# Fitting an antibody to the helices of PtsI

How does an antibody grip a helical surface where charged side chains sit beside oily ones? Covering a hydrophobic patch is usually favorable, but covering a charge strips away its water. That is the problem posed by this site on PtsI, enzyme I of the Pelosinus phosphotransferase system.

The target: MKSDGLAGGDGITIASGSIMSQNAKEKNRFLAAQQAAEAEITILQQLNGKDSEAEVLAVYKELVSARSLSNSIVTFINQNFASAETAVEHTVDEIISMLILLENDYMLQRAVNIEEIGNRLLHHLQRPES

The starting antibody Fv: VH: QVQLQQSGAELSKPGASVKMSCKASGYTFTRFMMHWIKQRPGQGLEWIGYINPKRGSTEYNQNFKDKATLTADKSSSTAYMELSSLTSEDSAVYYCARDNRGLDYWGQGTTLTVSS VL: DIQLTQSPSSLAVSAGDNVTMSCKSSQSLLSPGGLLELLAWYQQKPGQSPKLLIYWASSRYSGVPDRFTGSGSGTDFTLTISRVQVEDLAIYYCHQGLRLHTFGGGTKLEIK

Structure prediction before any mutation:
């Protein structure tokens, strides 16, 4: 919300700064969760060595760190003044819904991959202790 | 160490059927889709279809729906393609290829010659 | 069906040259949500199976030299090879995986 009800001449500046600071906070929460998810996947790859699970984890690692995903989520935060959680949920659900509409097993497999990275991002956003 | 080993060259007559194989090793066969691609002598690549080796589900290029049948045997980590009602137009090299963000490993190809 | 049109059909260059080749799609290859461009590039040397060079329009596959660069979005895609070497003699194919799968007709690269 850009409206702040401020008295005097500083209201717009202070309100704009506060809204941009909250969007910046949510962006930073998302970027931190993204880095944490990537680090978690890297550790899981190392624990699985050279098997096919490590290859699947490599796909998840590349998707979770994709610049296009980051840009979409950050854009949603900025345009909708959204929490990081809401932006991730919306972006992931929208992608999954579109993939499912293509109605083939190949795209359904892509949707599973996107759901997995969404769940990992949300896990790192919803830590109760820090 | 991912390897796709295809069966040997085939010589067939018009009207017959042929079944060729693609044995996967070095990875978990059921984790990745397997594609089949046709290449006629001196020509480009033509996608035939894919199989999900875990579920057995397939998708085909429309041009191959009445020509090719894709199957997979999980216990032997082997994908199969059967071509029916062979004609001289089926003479080609046929590749299997694993899908991991792209077709990242290809078999060596099976040459099929259909002589009239 | 999505059609891919590659140009030129062939070209010949000197070693050390920079080369650009085009792949045009009849439809956008951007995946739902704008996440990925579902275009790949393959190299096929004489007598060999194709090899993956680029996936997702611009991601270089493991072991591919950095002189191979994929770019473009939507319907227009480009493979650039800088400082072409003799071993780059091949036919290059683009491929889409958005709706079913399609290969382009190929671009033959010869080294003078």
């Amino acid at each position: 919300m850009k409206s702040d009800g401020l008295a005097g001449g500083d209201g717009i500046t202070i309100a704009s700064g506060s809204i941009m600071s909250q969007n910046a906070k949510e962006k930073n929460r998302f970027l931190a969760a993204q880095q944490a998810a990537e680090a978690e996947i890297t550790i899981l790859q190392q624990l699985n060595g050279k098997d096919s699970e490590a290859e699947v984890l490599a796909v998840y690692k590349e998707l979770v760190s994709a610049r296009s995903l980051s840009n979409s989520i950050v854009t949603f935060i900025n345009q909708n003044f959204a929490s990081a959680e809401t932006a991730v949920e919306h972006t992931v659900d929208e992608i999954i819904s579109m993939l499912i509409l293509l109605e083939n097993d190949y795209m359904l497999q892509r949707a599973v991959n996107i759901e997995e990275i969404g769940n990992r991002l949300l896990h790192h956003l919803q830590r109760p202790e820090s | 160490q991912v390897q796709l080993q295809q069966s040997g060259a085939e010589l067939s007559k018009p009207g017959a059927s042929v079944k060729m194989s693609c044995k996967a090793s070095g990875y978990t066969f059921t984790r990745f889709m397997m594609h089949w691609i046709k290449q006629r002598p001196g020509q480009g690549l033509e996608w035939i279809g894919y199989i999900n080796p875990k579920r057995g589900s397939t998708e085909y290029n429309q041009n191959f729906k009445d020509k090719a049948t894709l199957t997979a045997d999980k216990s032997s980590s082997t994908a199969y393609m059967e071509l029916s009602s062979l004609t001289s137009e089926d003479s080609a090299v046929y590749y299997c290829a694993r899908d991991n963000r792209g077709l990242d490993y290809w078999g060596q190809g099976t040459t099929l010659t259909v002589s009239s | 069906d999505i059609q891919l049109t590659q140009s030129p059909s062939s070209l010949a260059v000197s070693a050390g040259d920079n080369v650009t080749m085009s792949c045009k799609s009849s439809q956008s290859l951007l995946s739902p949500g704008g996440l990925l461009e579902l275009l790949a590039w393959y190299q096929q040397k004489p007598g060999q199976s194709p090899k993956l060079l680029i996936y997702w329009a611009s991601s270089r596959y493991s072991g591919v030299p950095d002189r191979f660069t994929g770019s473009g979005s939507g319907t227009d895609f480009t493979l650039t090879i800088s400082r072409v070497q003799v071993e780059d003699l091949a036919i290059y194919y683009c491929h889409q995986g958005l709706r079913l799968h399609t290969f382009g007709g190929g671009t033959k690269l010869e080294i003078k």

Numbering runs sequentially along each chain. All structures and binding effects here are computed, not measured. Each variant is built on, and compared with, the best so far: the working design.

## CDR-H3 and the light-chain loops

Heavy-chain N100 grazes target E55 and V59, while light-chain S31 has no stable contact. How does N100L+S31L compare in predicted affinity? It outperforms the start and becomes the working design. L100 rests against E55 and V59, and L31 reaches target L99 and M107. Both leucines plausibly bury more nonpolar surface.

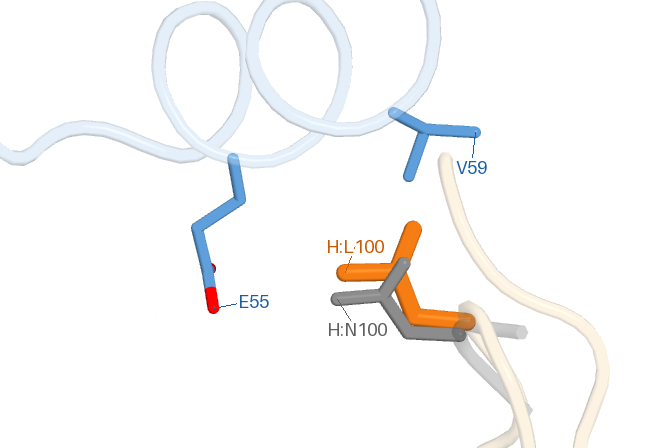
Heavy-chain N100L beside target E55 and V59, with the old side chain gray, the new orange and target residues blue. Here and below, any dashes link polar atoms that lie close in one sampled model; a bond that most other predictions lack is treated as absent in the text.

Light-chain G97 skims target Y106 and M107, and light-chain H101 leans on Y106. Does G97S+H101F enhance binding? Yes, in the prediction, and both mutations carry forward. The contacts are unchanged and offer no explanation, though phenylalanine may suit the tyrosine ring better.

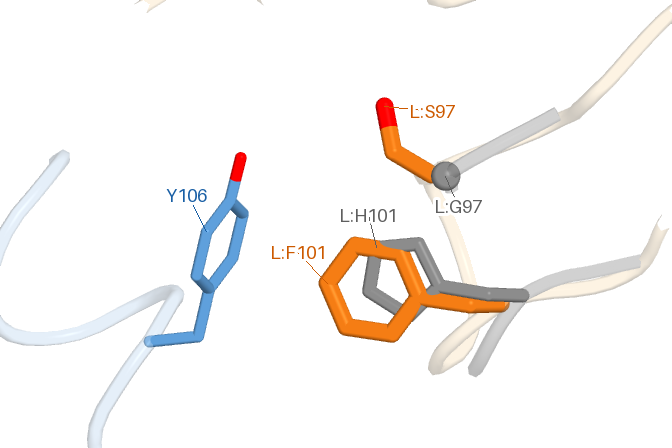
Light-chain G97S+H101F beside target Y106.

## CDR-H1, CDR-L1 and CDR-L3

Heavy-chain F32 touches target S52 and V56; light-chain L35 touches target L69 and I95 and hydrogen-bonds through its backbone to S68. Is F32L+L35M worth making for tighter binding? No, it is predicted to bind worse. M35 adds target L63 and I114, but L32 loses its hold, which may outweigh that gain.

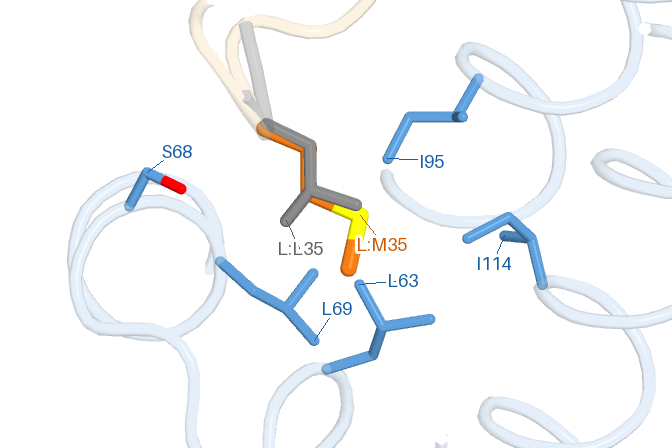
Light-chain L35M among target L63, S68, L69, I95 and I114.

Heavy-chain Y27 brushes target S52 and E55, and light-chain F101 meets target Y106. Would Y27R+F101W bind weaker or stronger? Much weaker, by prediction. R27 forms a salt bridge with target D51 and W101 keeps Y106, but heavy-chain T28 and F32 each lose a contact with S52. Either mutation might shift the fit.

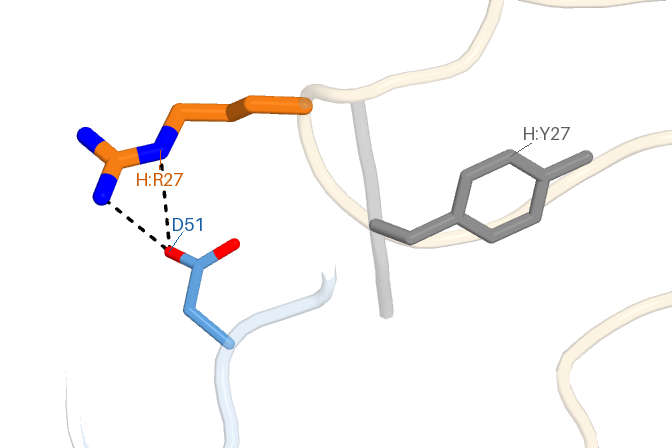
Heavy-chain Y27R near target D51, with the old binder overlaid on the new pose.

Light-chain G33 grazes target S72, I95 and M98, light-chain L35 sits against L69 and I95, and light-chain E37 has no regular partner. Does G33K+L35F+E37D diminish binding? No, predicted binding improves, and this becomes the working design. K33 hydrogen-bonds to target H90 and lies along T91 and E94. F35 adds target L63 and I114, while D37 stays unengaged. Elsewhere, heavy-chain D99 and L100 pick up target R110. Fuller packing and new polar bonds probably help, though no single mutation can take the credit.

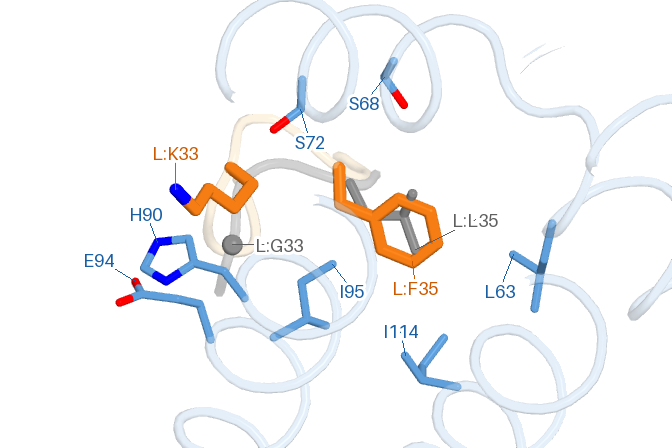
Light-chain G33K+L35F with target residues including L63, H90, E94, I95 and I114.

## The acidic patches

Heavy-chain R98 forms a salt bridge with target E55, and light-chain G34 skims target S68. How does R98Y+G34D compare in computed affinity? It falls short. Y98 makes no lasting contact and D34 still only skims S68, so the lost charge pair is a likely cause.

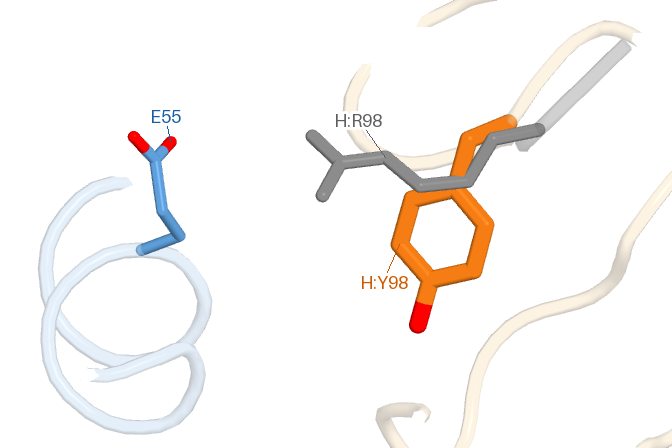
Heavy-chain R98Y beside target E55.

Heavy-chain S57 hydrogen-bonds to target D105, as light-chain framework residue Y55 does to target E62. Is binding enhanced by S57E+Y55D? No, it is predicted to diminish. E57 touches D105 without the hydrogen bond, and D55 disengages. Both mutations put acid near acid, probably inviting repulsion.

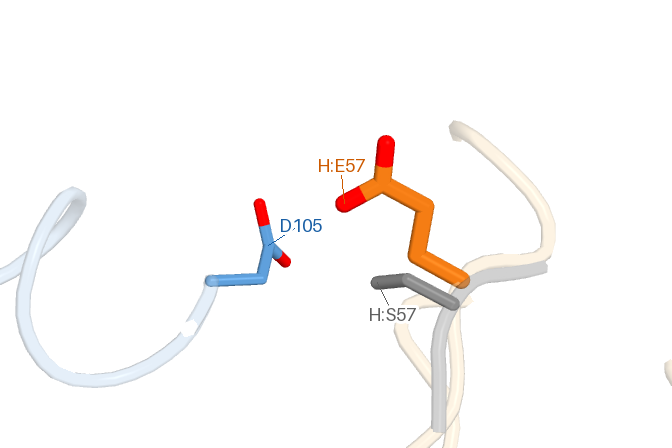
Heavy-chain S57E beside target D105.

## The hydrophobic patches and their borders

Light-chain G34 brushes target S68, while light-chain F35 covers target L63, L69, I95 and I114. Is G34S+F35L worth synthesizing? No, its predicted binding is far worse. S34 gains a backbone hydrogen bond to S68 and touches I95, but L35 contacts only S68. Vacating the hydrophobic patch probably costs more than serine returns.

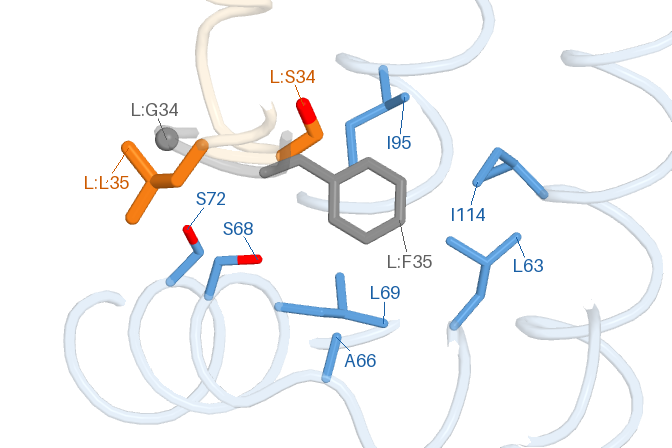
Light-chain G34S+F35L with target residues including L63, S68, L69, I95 and I114.

Heavy-chain E59 rests on target N104, and light-chain S97 grazes target Y106 and M107. Would E59T+S97Y bind weaker or stronger? Weaker is the expectation. T59 loses N104, Y97 gains nothing, and the heavy-chain bonds to target R110 disappear. The bulky tyrosine may disturb its neighbors.

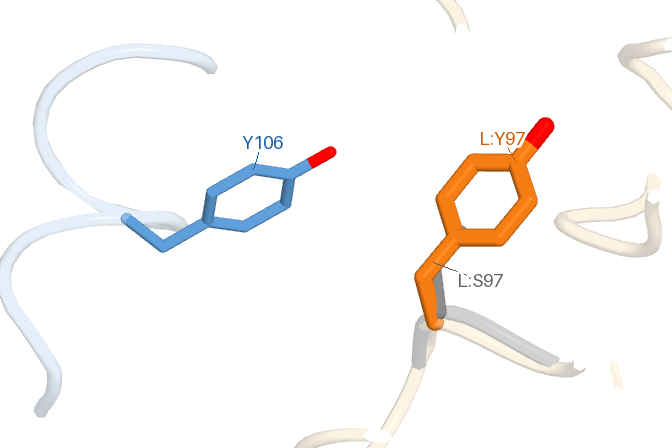
Light-chain S97Y beside target Y106.

Heavy-chain F32 contacts target S52 and V56, heavy-chain L100 contacts E55, V59 and R110, and light-chain F101 contacts Y106. Does F32V+L100F+F101Y diminish binding? Yes, sharply, in the prediction. The complex cannot be modelled reliably, so contacts cannot say why.

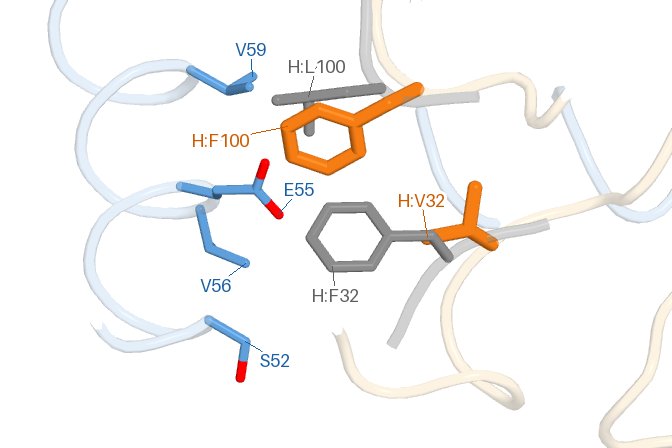
Heavy-chain F32V+L100F with target S52, E55, V56 and V59.

## Around target Y106 and R110

Heavy-chain M33 lies against target D105, Y106 and Q109; heavy-chain D99 hydrogen-bonds to Y106 and pairs with R110. How does M33V+D99L compare in predicted affinity? It falls far short. V33 loses contact, and L99 touches Y106 but forms neither polar bond. Both reach and charge appear to matter here.

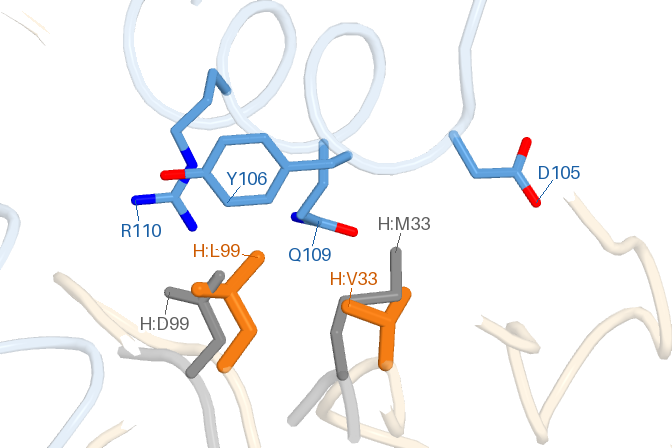
Heavy-chain M33V+D99L with target D105, Y106, Q109 and R110.

With heavy-chain M33 on that same patch, heavy-chain L100 on target E55 and V59, and light-chain G34 near S68, does M33T+L100Y+G34L enhance binding? No, predicted binding drops steeply. No trustworthy arrangement emerges to explain it. Both variants with a ring at heavy-chain 100 fare badly, hinting at crowding, but each carries other mutations.

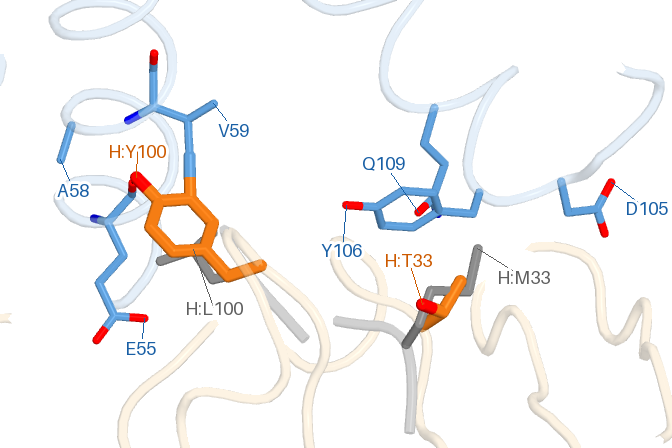
Heavy-chain M33T+L100Y with target E55, A58, V59, D105, Y106 and Q109.

Heavy-chain D104 sits near the like charge of target E55, and light-chain S97 lightly touches Y106 and M107. Is D104V+S97N worth making? No, it is expected to bind worse. V104 removes the like-charge pairing and N97 hydrogen-bonds to target R110, but heavy-chain D99 and L100 lose that arginine, possibly a poor exchange.

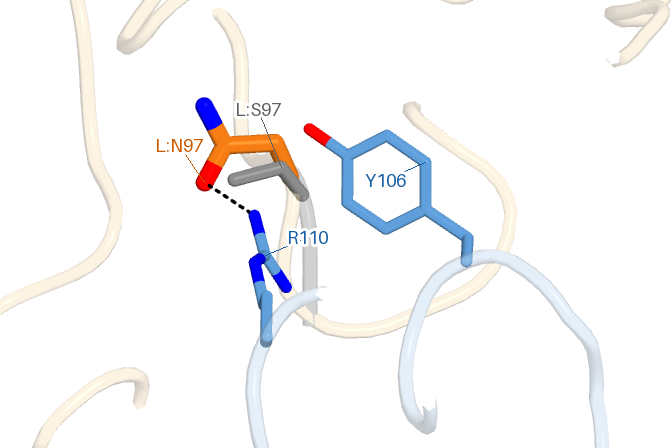
Light-chain S97N with target Y106 and R110.

Heavy-chain D99 holds target Y106 and R110, heavy-chain R101 touches V59 and pairs with E62, and light-chain L38 skims M107. Would D99E+R101L+L38Q bind weaker or stronger? Far weaker, as computed. E99 keeps Y106, L101 keeps V59, and Q38 hydrogen-bonds to R110. Two salt bridges vanish, however, which likely dominates.

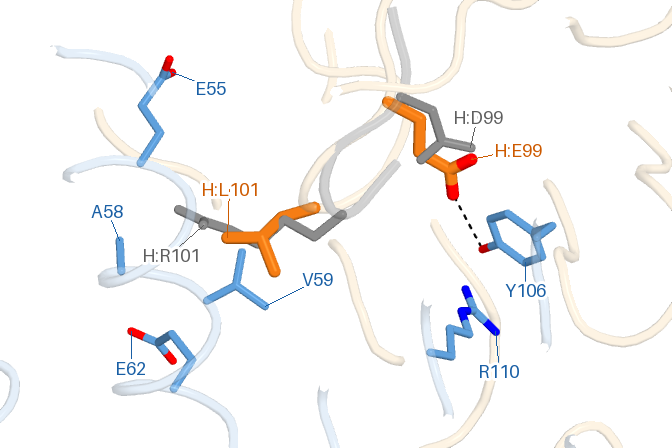
Heavy-chain D99E+R101L with target residues including V59, E62, Y106 and R110.

Heavy-chain D99 and light-chain F101 both meet target Y106, while light-chain L98 touches target M98. Is binding diminished by D99E+L98I+F101R? Yes, the predicted loss is large. I98 moves to target M107. E99 and the new arginine touch Y106, but the hydrogen bond from position 99 goes, as does packing on Y106 by heavy-chain M33 and Y50. The enclosure around that tyrosine seems to loosen.

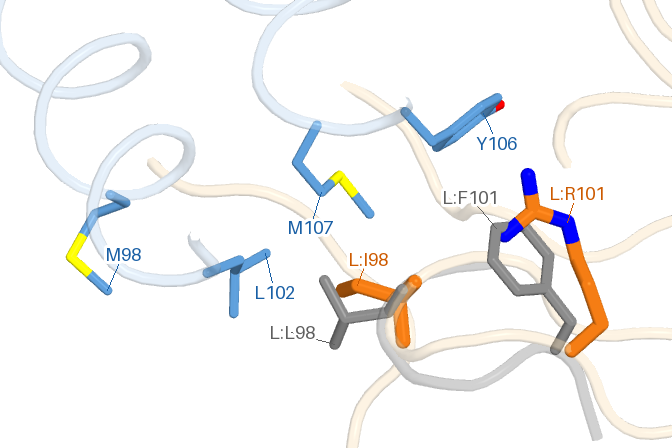
Light-chain L98I+F101R with target M98, L102, Y106 and M107.

## The whole interface

The best design combines heavy-chain N100L with light-chain S31L+G33K+L35F+E37D+G97S+H101F. It is predicted to bind far better than the start, with a confidently modelled interface.

Its sequence: VH: QVQLQQSGAELSKPGASVKMSCKASGYTFTRFMMHWIKQRPGQGLEWIGYINPKRGSTEYNQNFKDKATLTADKSSSTAYMELSSLTSEDSAVYYCARDLRGLDYWGQGTTLTVSS VL: DIQLTQSPSSLAVSAGDNVTMSCKSSQSLLLPKGFLDLLAWYQQKPGQSPKLLIYWASSRYSGVPDRFTGSGSGTDFTLTISRVQVEDLAIYYCHQSLRLFTFGGGTKLEIK

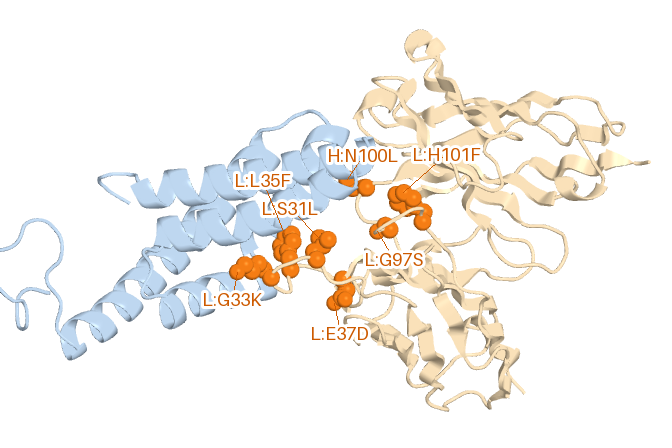
The final complex, target pale blue and binder pale orange, with mutated side chains as orange spheres.

Since the mutations came in groups, single-position preferences remain inferences. The predictions favor leucine at heavy-chain 100 and light-chain 31, and phenylalanine at light-chain 35 and heavy-chain 32, to cover nonpolar surface, with light-chain K33 reaching the polar rim. Around target Y106, they favor heavy-chain M33, Y50 and D99 alongside light-chain F101.

They also favor matched charges: heavy-chain R98, R101 and D99 opposite target E55, E62 and R110, respectively. They disfavor acids facing target D105 or E62, smaller side chains at heavy-chain 32 and 33, rings at heavy-chain 100, and changes that pull CDR-H3 away from target R110.